# Nanobody variants against sigma-70

The target is RNA polymerase subunit sigma-70 from Clostridia, possibly a single domain of it.

Target sequence: MKKEDLRGKKYLESLLWYGTEIGEKTAELAYWQAAGGYSSGTSEADEILEREVELERLIRTLTQKKLDATRMIDEIQDPVARAVLRRRYILGDTWAKVAESCGGMSERNAHYVHDIALFDFEKIFTEE

Starting nanobody, numbered sequentially: EVQLVESGGGLVQAGGSLRLSCVASGIISDDSIMAWYRQPPGNERDWVATIILTLTKYADSVKGRFTVSRDNAKNTLYLQMNSLEPEDTATYYCWDDDAKIWGQGTLVTVSS

Folding the sequences together gives this model.
């Protein structure tokens, strides 16, 4: 099985944009929560409330997916593999930062560790 | 076991349109994360689009041409593909993030 065909790899790659969306939706939610105090009982107030509910559901859904991935990464036995995957996919670090933070390795070596870590993750991912 | 079945693929001329369907064996909740991926011949499976509640997100290569939607009453995910290009030729797969499964795929061939 090639690393490109790993289901876990595609699952982890999707997390990279979830973090950005969580941040953006959280900021928008705070904006609408502050705005909701000046139009009670109007159609605008109803629309604001509906948007807040939608944003809360989106944030919760995306956050839960990152938490689920964190639990699976934590099951990996190799601590360097866990660190690389956590840094890359949960924290959203660039490869340069992953390499620096995981013992000051080269980016090439970080990619090598990552490729091995993906196979470790796949075993856990397919068993759950 | 949950299963996903894609349909709607086929041969189409460049500039044409197709609508893909993905029917799930169970109920798709509003909170389910569903996605479309595609695998061009000889290449890896690439992300195309995702839908989460009312949020949709698209790969840059398909923005403005493809639209993902779902009908929860029919347990069906859709991909409307417009302005098709030969580079869109691929087997298209539905993905259910909760069940962690792919469908069997449906082949789309776009001729020049």
């Amino acid at each position: 099985m090639k690393k490109e065909d790993l289901r876990g790899k595609k699952y982890l790659e999707s997390l990279l944009w979830y973090g950005t969306e969580i941040g953006e939706k959280t900021a928008e939610l705070a904006y609408w929560q502050a705005a909701g105090g000046y139009s009670s009982g109007t159609s605008e107030a109803d629309e604001i409330l509906e948007r807040e509910v939608e944003l809360e559901r989106l944030i919760r859904t995306l956050t839960q997916k990152k938490l689920d991935a964190t639990r699976m990464i934590d099951e990996i036995q190799d601590p360097v593999a866990r660190a690389v995957l956590r840094r890359r996919y949960i924290l959203g670090d660039t490869w340069a930062k992953v390499a620096e933070s995981c013992g000051g390795m080269s980016e090439r070596n970080a990619h090598y560790v990552h490729d091995i870590a993906l196979f470790d993750f796949e075993k856990i991912f397919t068993e759950e | 076991e949950v299963q996903l079945v894609e349909s709607g693929g086929g041969l189409v001329q460049a500039g044409g349109s197709l609508r893909l369907s993905c029917v799930a064996s169970g109920i798709i909740s509003d909170d389910s994360i569903m996605a479309w991926y595609r695998q061009p011949p000889g290449n890896e499976r690439d992300w195309v689009a995702t839908i989460i509640l009312t949020l949709t997100k698209y790969a840059d290569s398909v923005k403005g041409r493809f639209t993902v939607s779902r009908d929860n009453a029919k347990n069906t995910l859709y991909l409307q593909m417009n302005s098709l290009e030969p580079e869109d030729t691929a087997t298209y797969y539905c993905w259910d993030d909760d069940a962690k499964i792919w469908g069997q795929g449906t082949l789309v061939t776009v001729s020049s």

All structures and binding effects described here are computed, and none is measured.

## Variant 1

Problem: The binder's CDR2 loop rests Leu53 on target Arg57 and Leu58, and Leu55 on target Glu21 and Leu58. What happens with tyrosine in place of Leu53 and isoleucine in place of Leu55?

Solution: Predicted affinity falls sharply, and no reliable binding arrangement emerges. The ring may be too bulky, but either substitution could be responsible. The starting design remains the current lead.

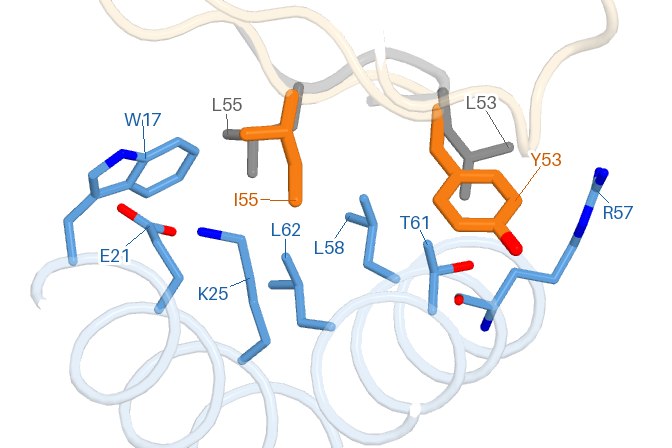
Tyr53 and Ile55, overlaid on the earlier pose near target Glu21, Arg57 and Leu58, with old side chains gray, new ones orange and target residues blue. Only one of the repeated predictions is pictured each time, with dashes for its possible hydrogen bonds; the text goes by what most predictions agree on, which may be fewer bonds.

## Variant 2

Problem: Can threonine in place of binder Leu55 improve on leucine's packing against target Glu21 and Leu58?

Solution: Predicted affinity holds about level, so leucine stays. Threonine only grazes target Glu21, Lys25 and Leu58. Perhaps its hydroxyl suits the charged neighbors enough to offset lost packing.

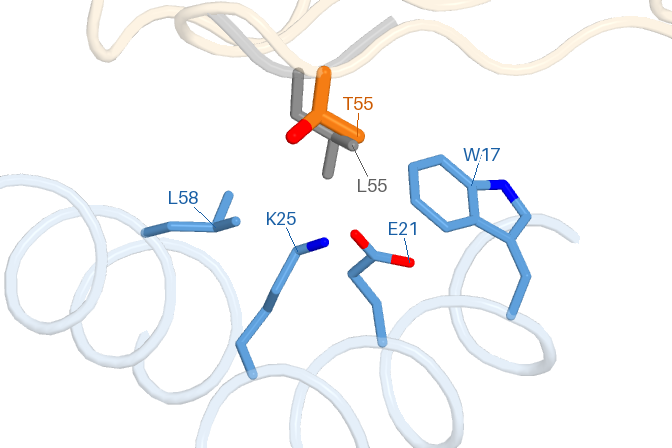
Threonine in place of Leu55, with target Glu21, Lys25 and Leu58.

## Variant 3

Problem: What about alanine in place of binder Leu55, leaving just a methyl group toward target Glu21 and Leu58?

Solution: Predicted affinity falls, and the docking becomes uncertain. Alanine offers neither leucine's reach nor threonine's polarity, which may explain the loss.

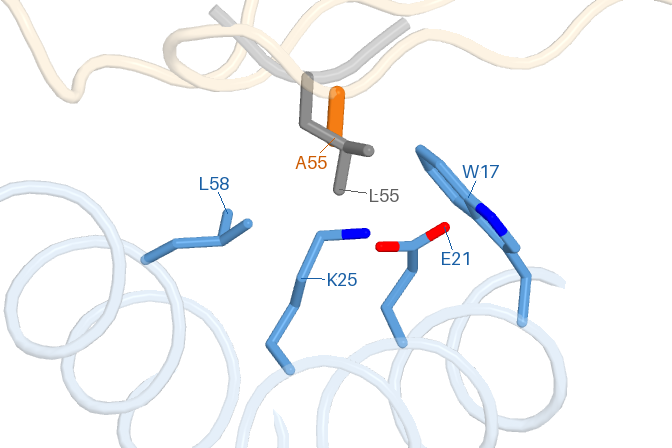
Alanine in place of Leu55, with target Glu21, Lys25 and Leu58.

## Variant 4

Problem: Binder Leu53 lies against target Arg57 and Leu58. How does arginine fare in its place?

Solution: There is a steep fall in predicted affinity, with no dependable pose. A long, positive side chain probably fits poorly beside another arginine and a leucine.

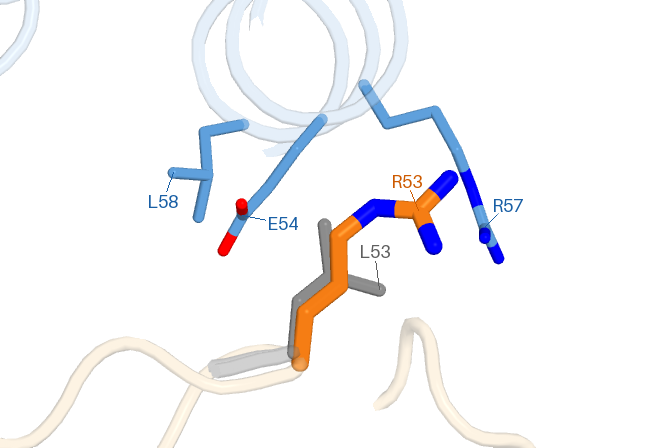
Arg53, overlaid on the earlier pose beside target Glu54, Arg57 and Leu58.

## Variant 5

Problem: Binder Met34, in CDR1, makes no lasting target contact, while Lys57, in CDR2, touches target Trp17. What follows from leucine in place of Met34 and asparagine in place of Lys57?

Solution: Predicted affinity rises, and this variant becomes the current lead. Asn57 still meets Trp17, Leu34 stays off the target, and binder Glu44 stops packing against target Glu4. The contacts do not explain the gain or assign it to either substitution.

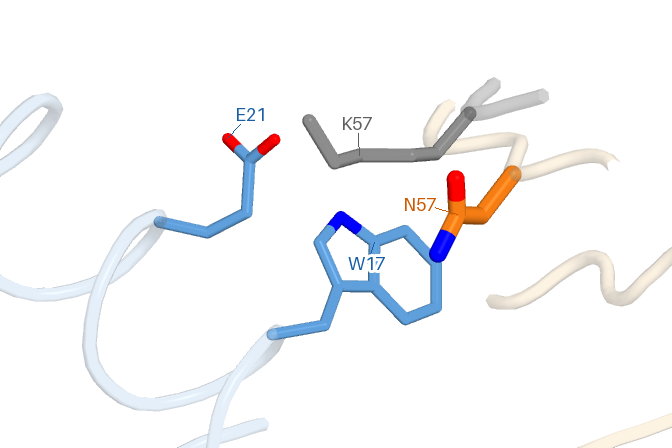
Asparagine in place of Lys57, with target Trp17 and Glu21.

## Variant 6

Problem: Binder Leu55 now touches target Trp17, Glu21, Leu58 and Leu62, and CDR3's Trp95 touches target Arg7. What comes of glutamate in place of Leu55 and asparagine in place of Trp95?

Solution: Predicted affinity falls. The binder shifts, and Glu55 forms salt bridges with target Lys25 and Arg51 but sits near the similarly charged Glu21. Asn95 has no steady partner. Repulsion and lost packing may together outweigh the new bridges.

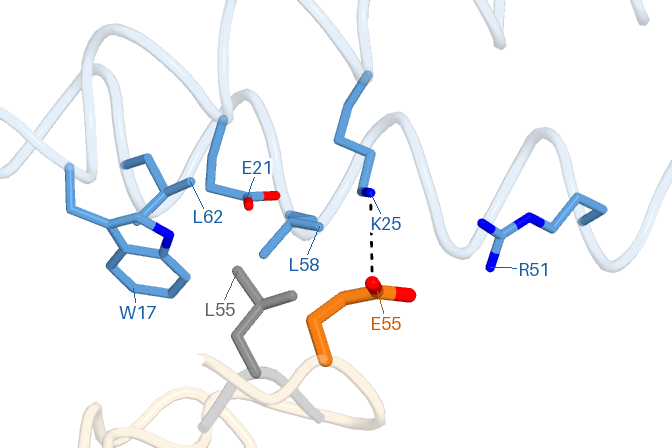
Glutamate in place of Leu55, with target Glu21, Lys25, Arg51 and Leu58.

## Variant 7

Problem: Binder Leu53 contacts target Arg57, Leu58 and Thr61, and binder Asn57 contacts target Trp17. What is the effect of alanine in place of Leu53 and tryptophan in place of Asn57?

Solution: Predicted affinity falls a long way, and the complex cannot be modelled with confidence. Alanine may leave a gap, tryptophan may crowd Trp17, or both.

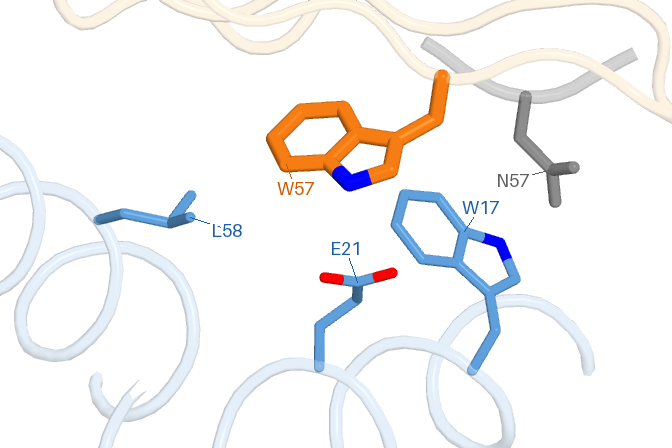
Tryptophan in place of Asn57, with target Trp17, Glu21 and Leu58.

## Variant 8

Problem: Binder Leu53 covers target Arg57, Leu58 and Thr61, while Thr56 only brushes target Trp17. What do tryptophan in place of Leu53 and glycine in place of Thr56 do?

Solution: The fall in predicted affinity is large, and no clear pose results. The indole could be oversized, or glycine could loosen CDR2.

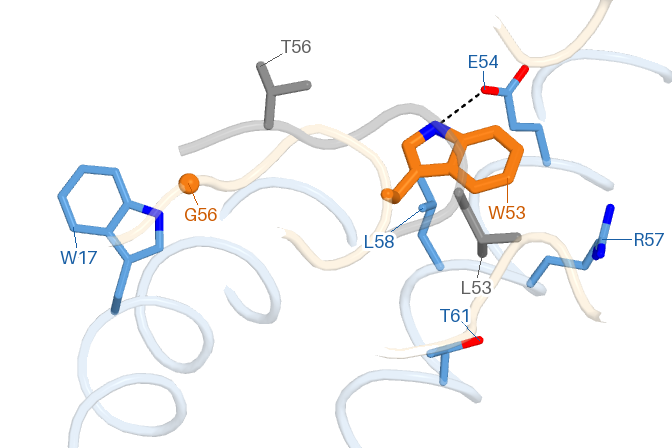
Trp53 and Gly56, with target Trp17, Arg57, Leu58 and Thr61.

## Variant 9

Problem: Binder Asn57 touches the ring of target Trp17. How does the similarly sized but nonpolar leucine do in its place?

Solution: Predicted affinity falls. Leu57 meets target Glu21 instead, the binder moves, and its Ile52 loses target Trp17 and Lys65. A polar side chain seems better suited to this spot near a carboxylate.

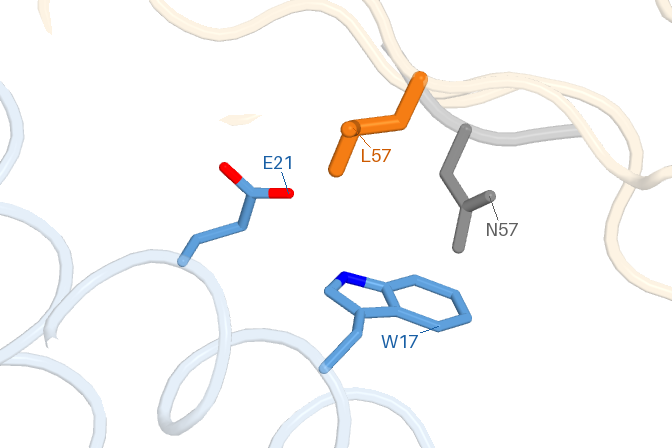
Leucine in place of Asn57, with target Trp17 and Glu21.

## Variant 10

Problem: Binder Ile52, in CDR2, reaches target Trp17, Thr61, Leu62 and Lys65, whereas Thr56 skims Trp17. What happens with alanine in place of Ile52 and isoleucine in place of Thr56?

Solution: Predicted affinity falls heavily, leaving the binder's placement unresolved. Shortening the well-packed Ile52 is a plausible cause, though Ile56 may contribute.

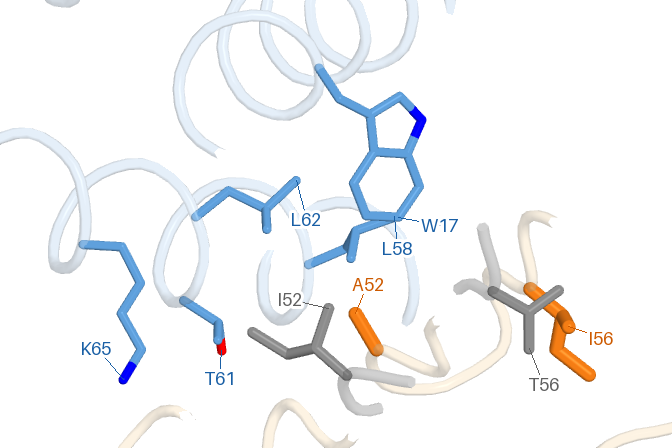
Ala52 and Ile56, with target Trp17, Thr61, Leu62 and Lys65.

## Variant 11

Problem: Binder Thr50, in CDR2, sits against target Trp17. What if tyrosine in its place brings a second ring there?

Solution: Predicted affinity falls steeply, without a trustworthy pose. Aromatic rings can stack, but this space probably accommodates only something small.

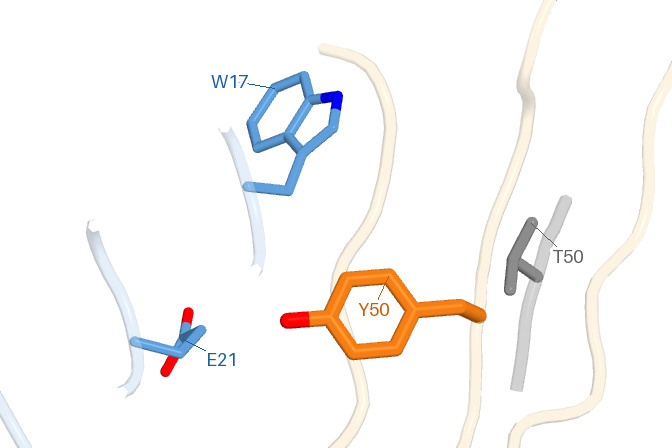
Tyrosine in place of Thr50, with target Trp17 and Glu21.

## Variant 12

Problem: Binder Leu55 nestles among target Trp17, Glu21, Leu58 and Leu62. How does the flexible, unbranched methionine compare in its place?

Solution: A large fall in predicted affinity follows. Met55 keeps those contacts except Leu58. Shape may matter, but since threonine was tolerated with little contact, packing alone cannot explain the drop.

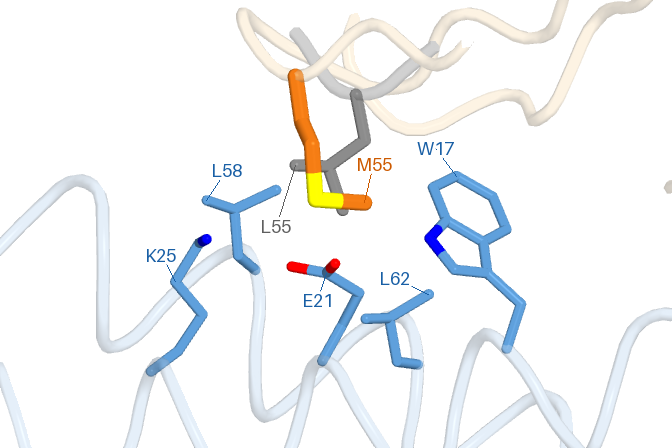
Methionine in place of Leu55, with target Trp17, Glu21, Leu58 and Leu62.

## Variant 13

Problem: Binder Ile52 touches target Trp17, Thr61, Leu62 and Lys65, and CDR3's Lys100 touches target Phe125. What results from leucine in place of Ile52 and arginine in place of Lys100?

Solution: Predicted affinity is essentially unchanged, and neither is kept. In a shifted pose, Leu52 trades Trp17 and Lys65 for target Leu58. Arg100 adds contact with target Met72 and hydrogen bonds involving Arg7 and Phe125. Gains and losses may cancel.

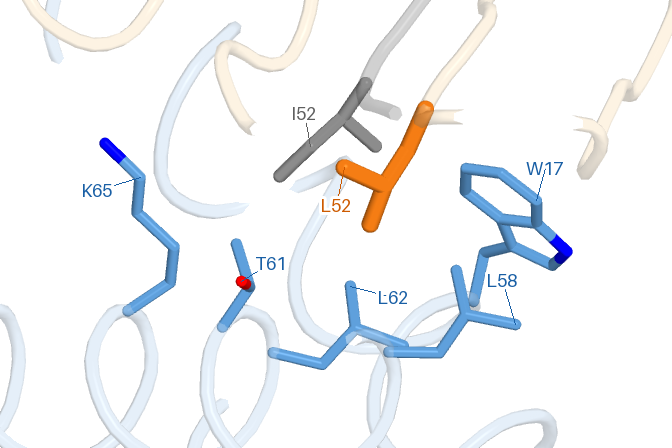
Leucine in place of Ile52, with target Trp17, Leu58, Thr61, Leu62 and Lys65.

## Variant 14

Problem: Binder Ile33, in CDR1, lies against target Tyr18 and Lys65, and Lys100 against target Phe125. What about valine in place of Ile33, together with arginine in place of Lys100?

Solution: Predicted affinity rises, making this the current lead. Val33 keeps only Lys65. Arg100 rests on Phe125, hydrogen-bonds to its backbone and forms a salt bridge with target Glu128. Either those bonds or a better fit for the smaller valine could account for the gain.

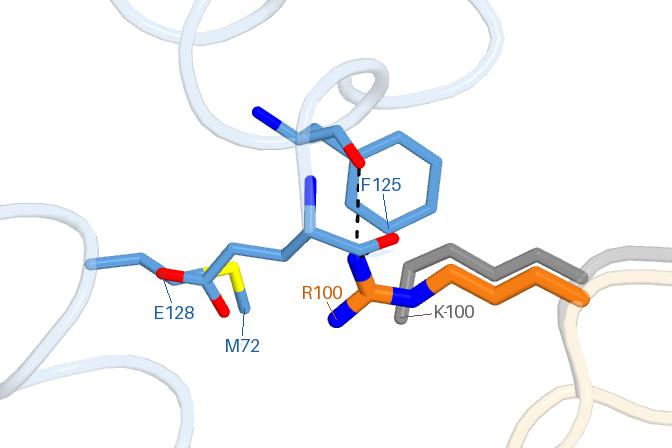
Arginine in place of Lys100, with target Met72, Phe125 and Glu128.

## Variant 15

Problem: Binder Thr50 and Leu55 both touch target Trp17, and Leu55 also reaches Glu21, Leu58 and Leu62. What do isoleucine in place of Thr50 and tryptophan in place of Leu55 bring?

Solution: Predicted affinity falls markedly. Ile50 adds target Tyr18, but Trp55 loses Trp17 and Leu62, and binder Asp30 loses its salt bridge with target Arg57. The combined bulk may keep CDR2 from seating properly.

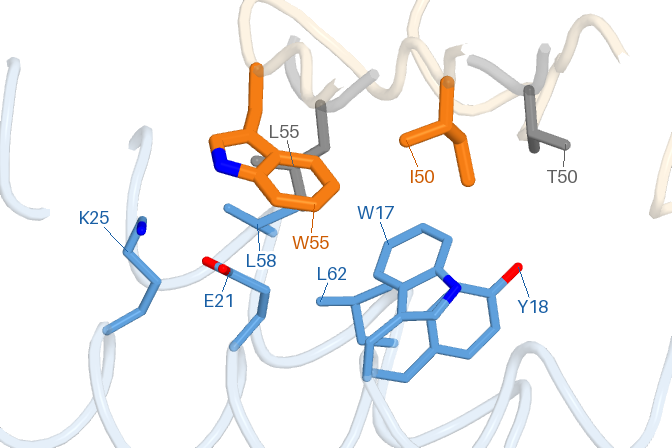
Ile50 and Trp55, with target Trp17, Tyr18, Glu21, Leu58 and Leu62.

## Variant 16

Problem: Binder Ser32, in CDR1, has no persistent target contact. Does aspartate in its place make a difference?

Solution: Predicted affinity rises, and the substitution joins the current lead. Asp32 lightly touches target Lys65. Binder Asp31 takes over the salt bridge to target Arg57 from Asp30 and packs against target Thr61. The added negative charge probably suits this basic patch and may reposition the loop.

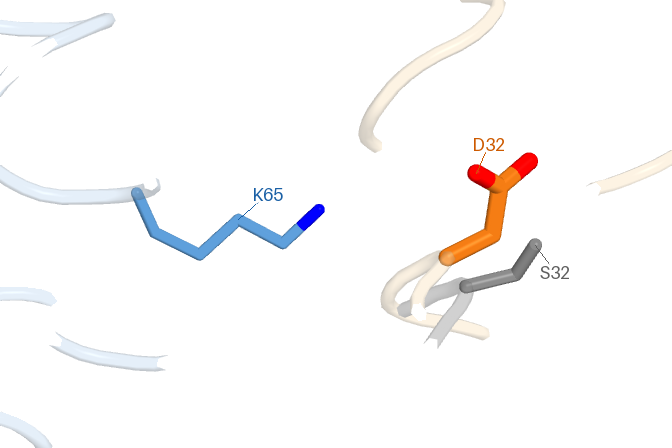
Aspartate in place of Ser32, with target Lys65.

## Variant 17

Problem: Binder Thr56 grazes target Trp17, while CDR3's Asp98 forms a salt bridge with target Lys65, close to target Asp68. What follows from leucine in place of Thr56 and glycine in place of Asp98?

Solution: Predicted affinity falls sharply. Leu56 remains marginal and Gly98 makes no stable contact, although binder Asp97 now pairs with Lys65. Losing the Asp98 bridge may be costly, but Leu56 cannot be excluded.

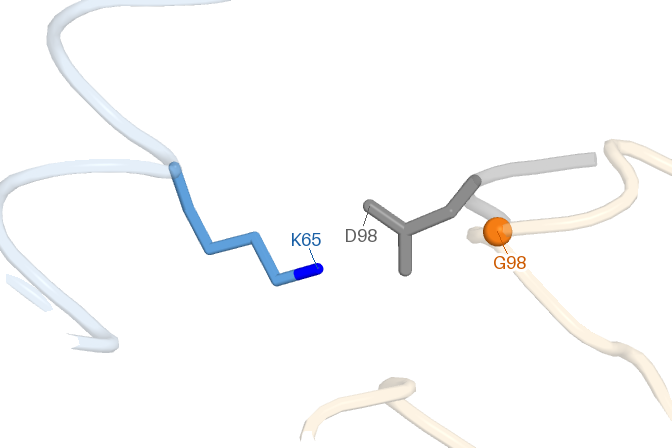
Glycine in place of Asp98, with target Lys65.

## Variant 18

Problem: Binder Arg100 touches target Met72, Phe125 and Glu128, hydrogen-bonding to the backbone of the last two. What does lysine in its place do?

Solution: Predicted affinity hardly moves, and arginine stays. Lys100 still touches Phe125 and Glu128 without those hydrogen bonds. They appear dispensable, which suggests that Val33 contributed to the gain in variant 14.

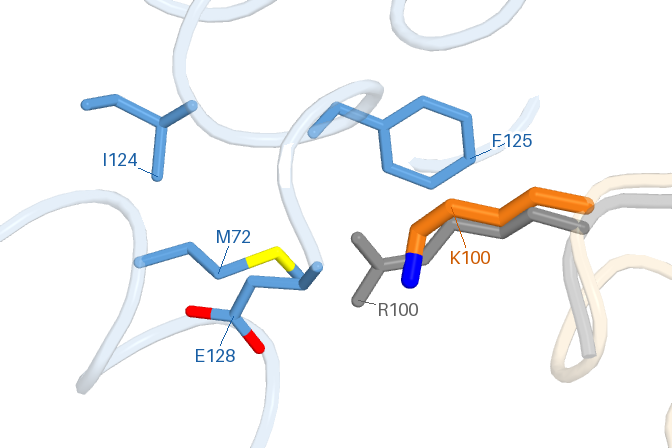
Lysine in place of Arg100, with target Met72, Phe125 and Glu128.

## What the target favors

The best design is variant 16, carrying Asp32, Val33, Leu34, Asn57 and Arg100. Its predicted affinity is far above that of the starting design, and its interface is modelled with confidence.

Final sequence: EVQLVESGGGLVQAGGSLRLSCVASGIISDDDVLAWYRQPPGNERDWVATIILTLTNYADSVKGRFTVSRDNAKNTLYLQMNSLEPEDTATYYCWDDDARIWGQGTLVTVSS

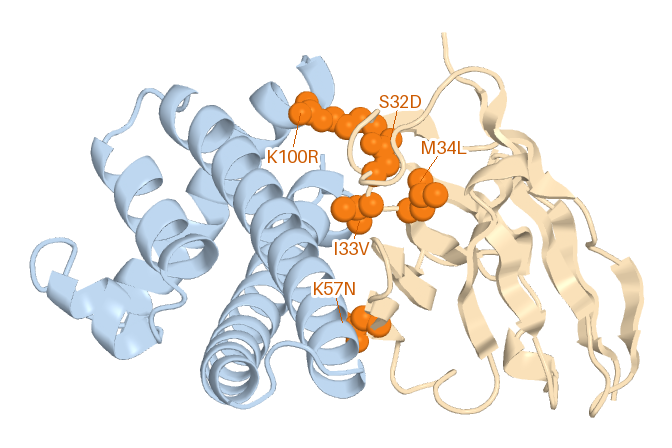
The final complex, with the target pale blue, the binder pale orange and side chains that differ from the start as orange spheres.

The predictions favor a closely fitted CDR2 over target Trp17, Leu58, Thr61 and Leu62. In the binder, that means small Thr50, medium-sized aliphatic side chains at 52 and 53, leucine or possibly threonine at 55, and polar asparagine at 57. They also favor acidic residues at binder positions 31, 32 and 98, near target Arg57 and Lys65, and either arginine or lysine at 100, against target Phe125. Binder Trp47, Trp95 and Trp102 add packing against target Lys10, Phe125 and Arg7, respectively.

The clearest substitutions to avoid, each lowering predicted affinity on its own, are tyrosine at binder position 50, arginine at 53, alanine or methionine at 55, and leucine at 57. More broadly, every variant that adds an aromatic ring or an alanine to CDR2 is predicted to bind less well, though most of these carry a second substitution.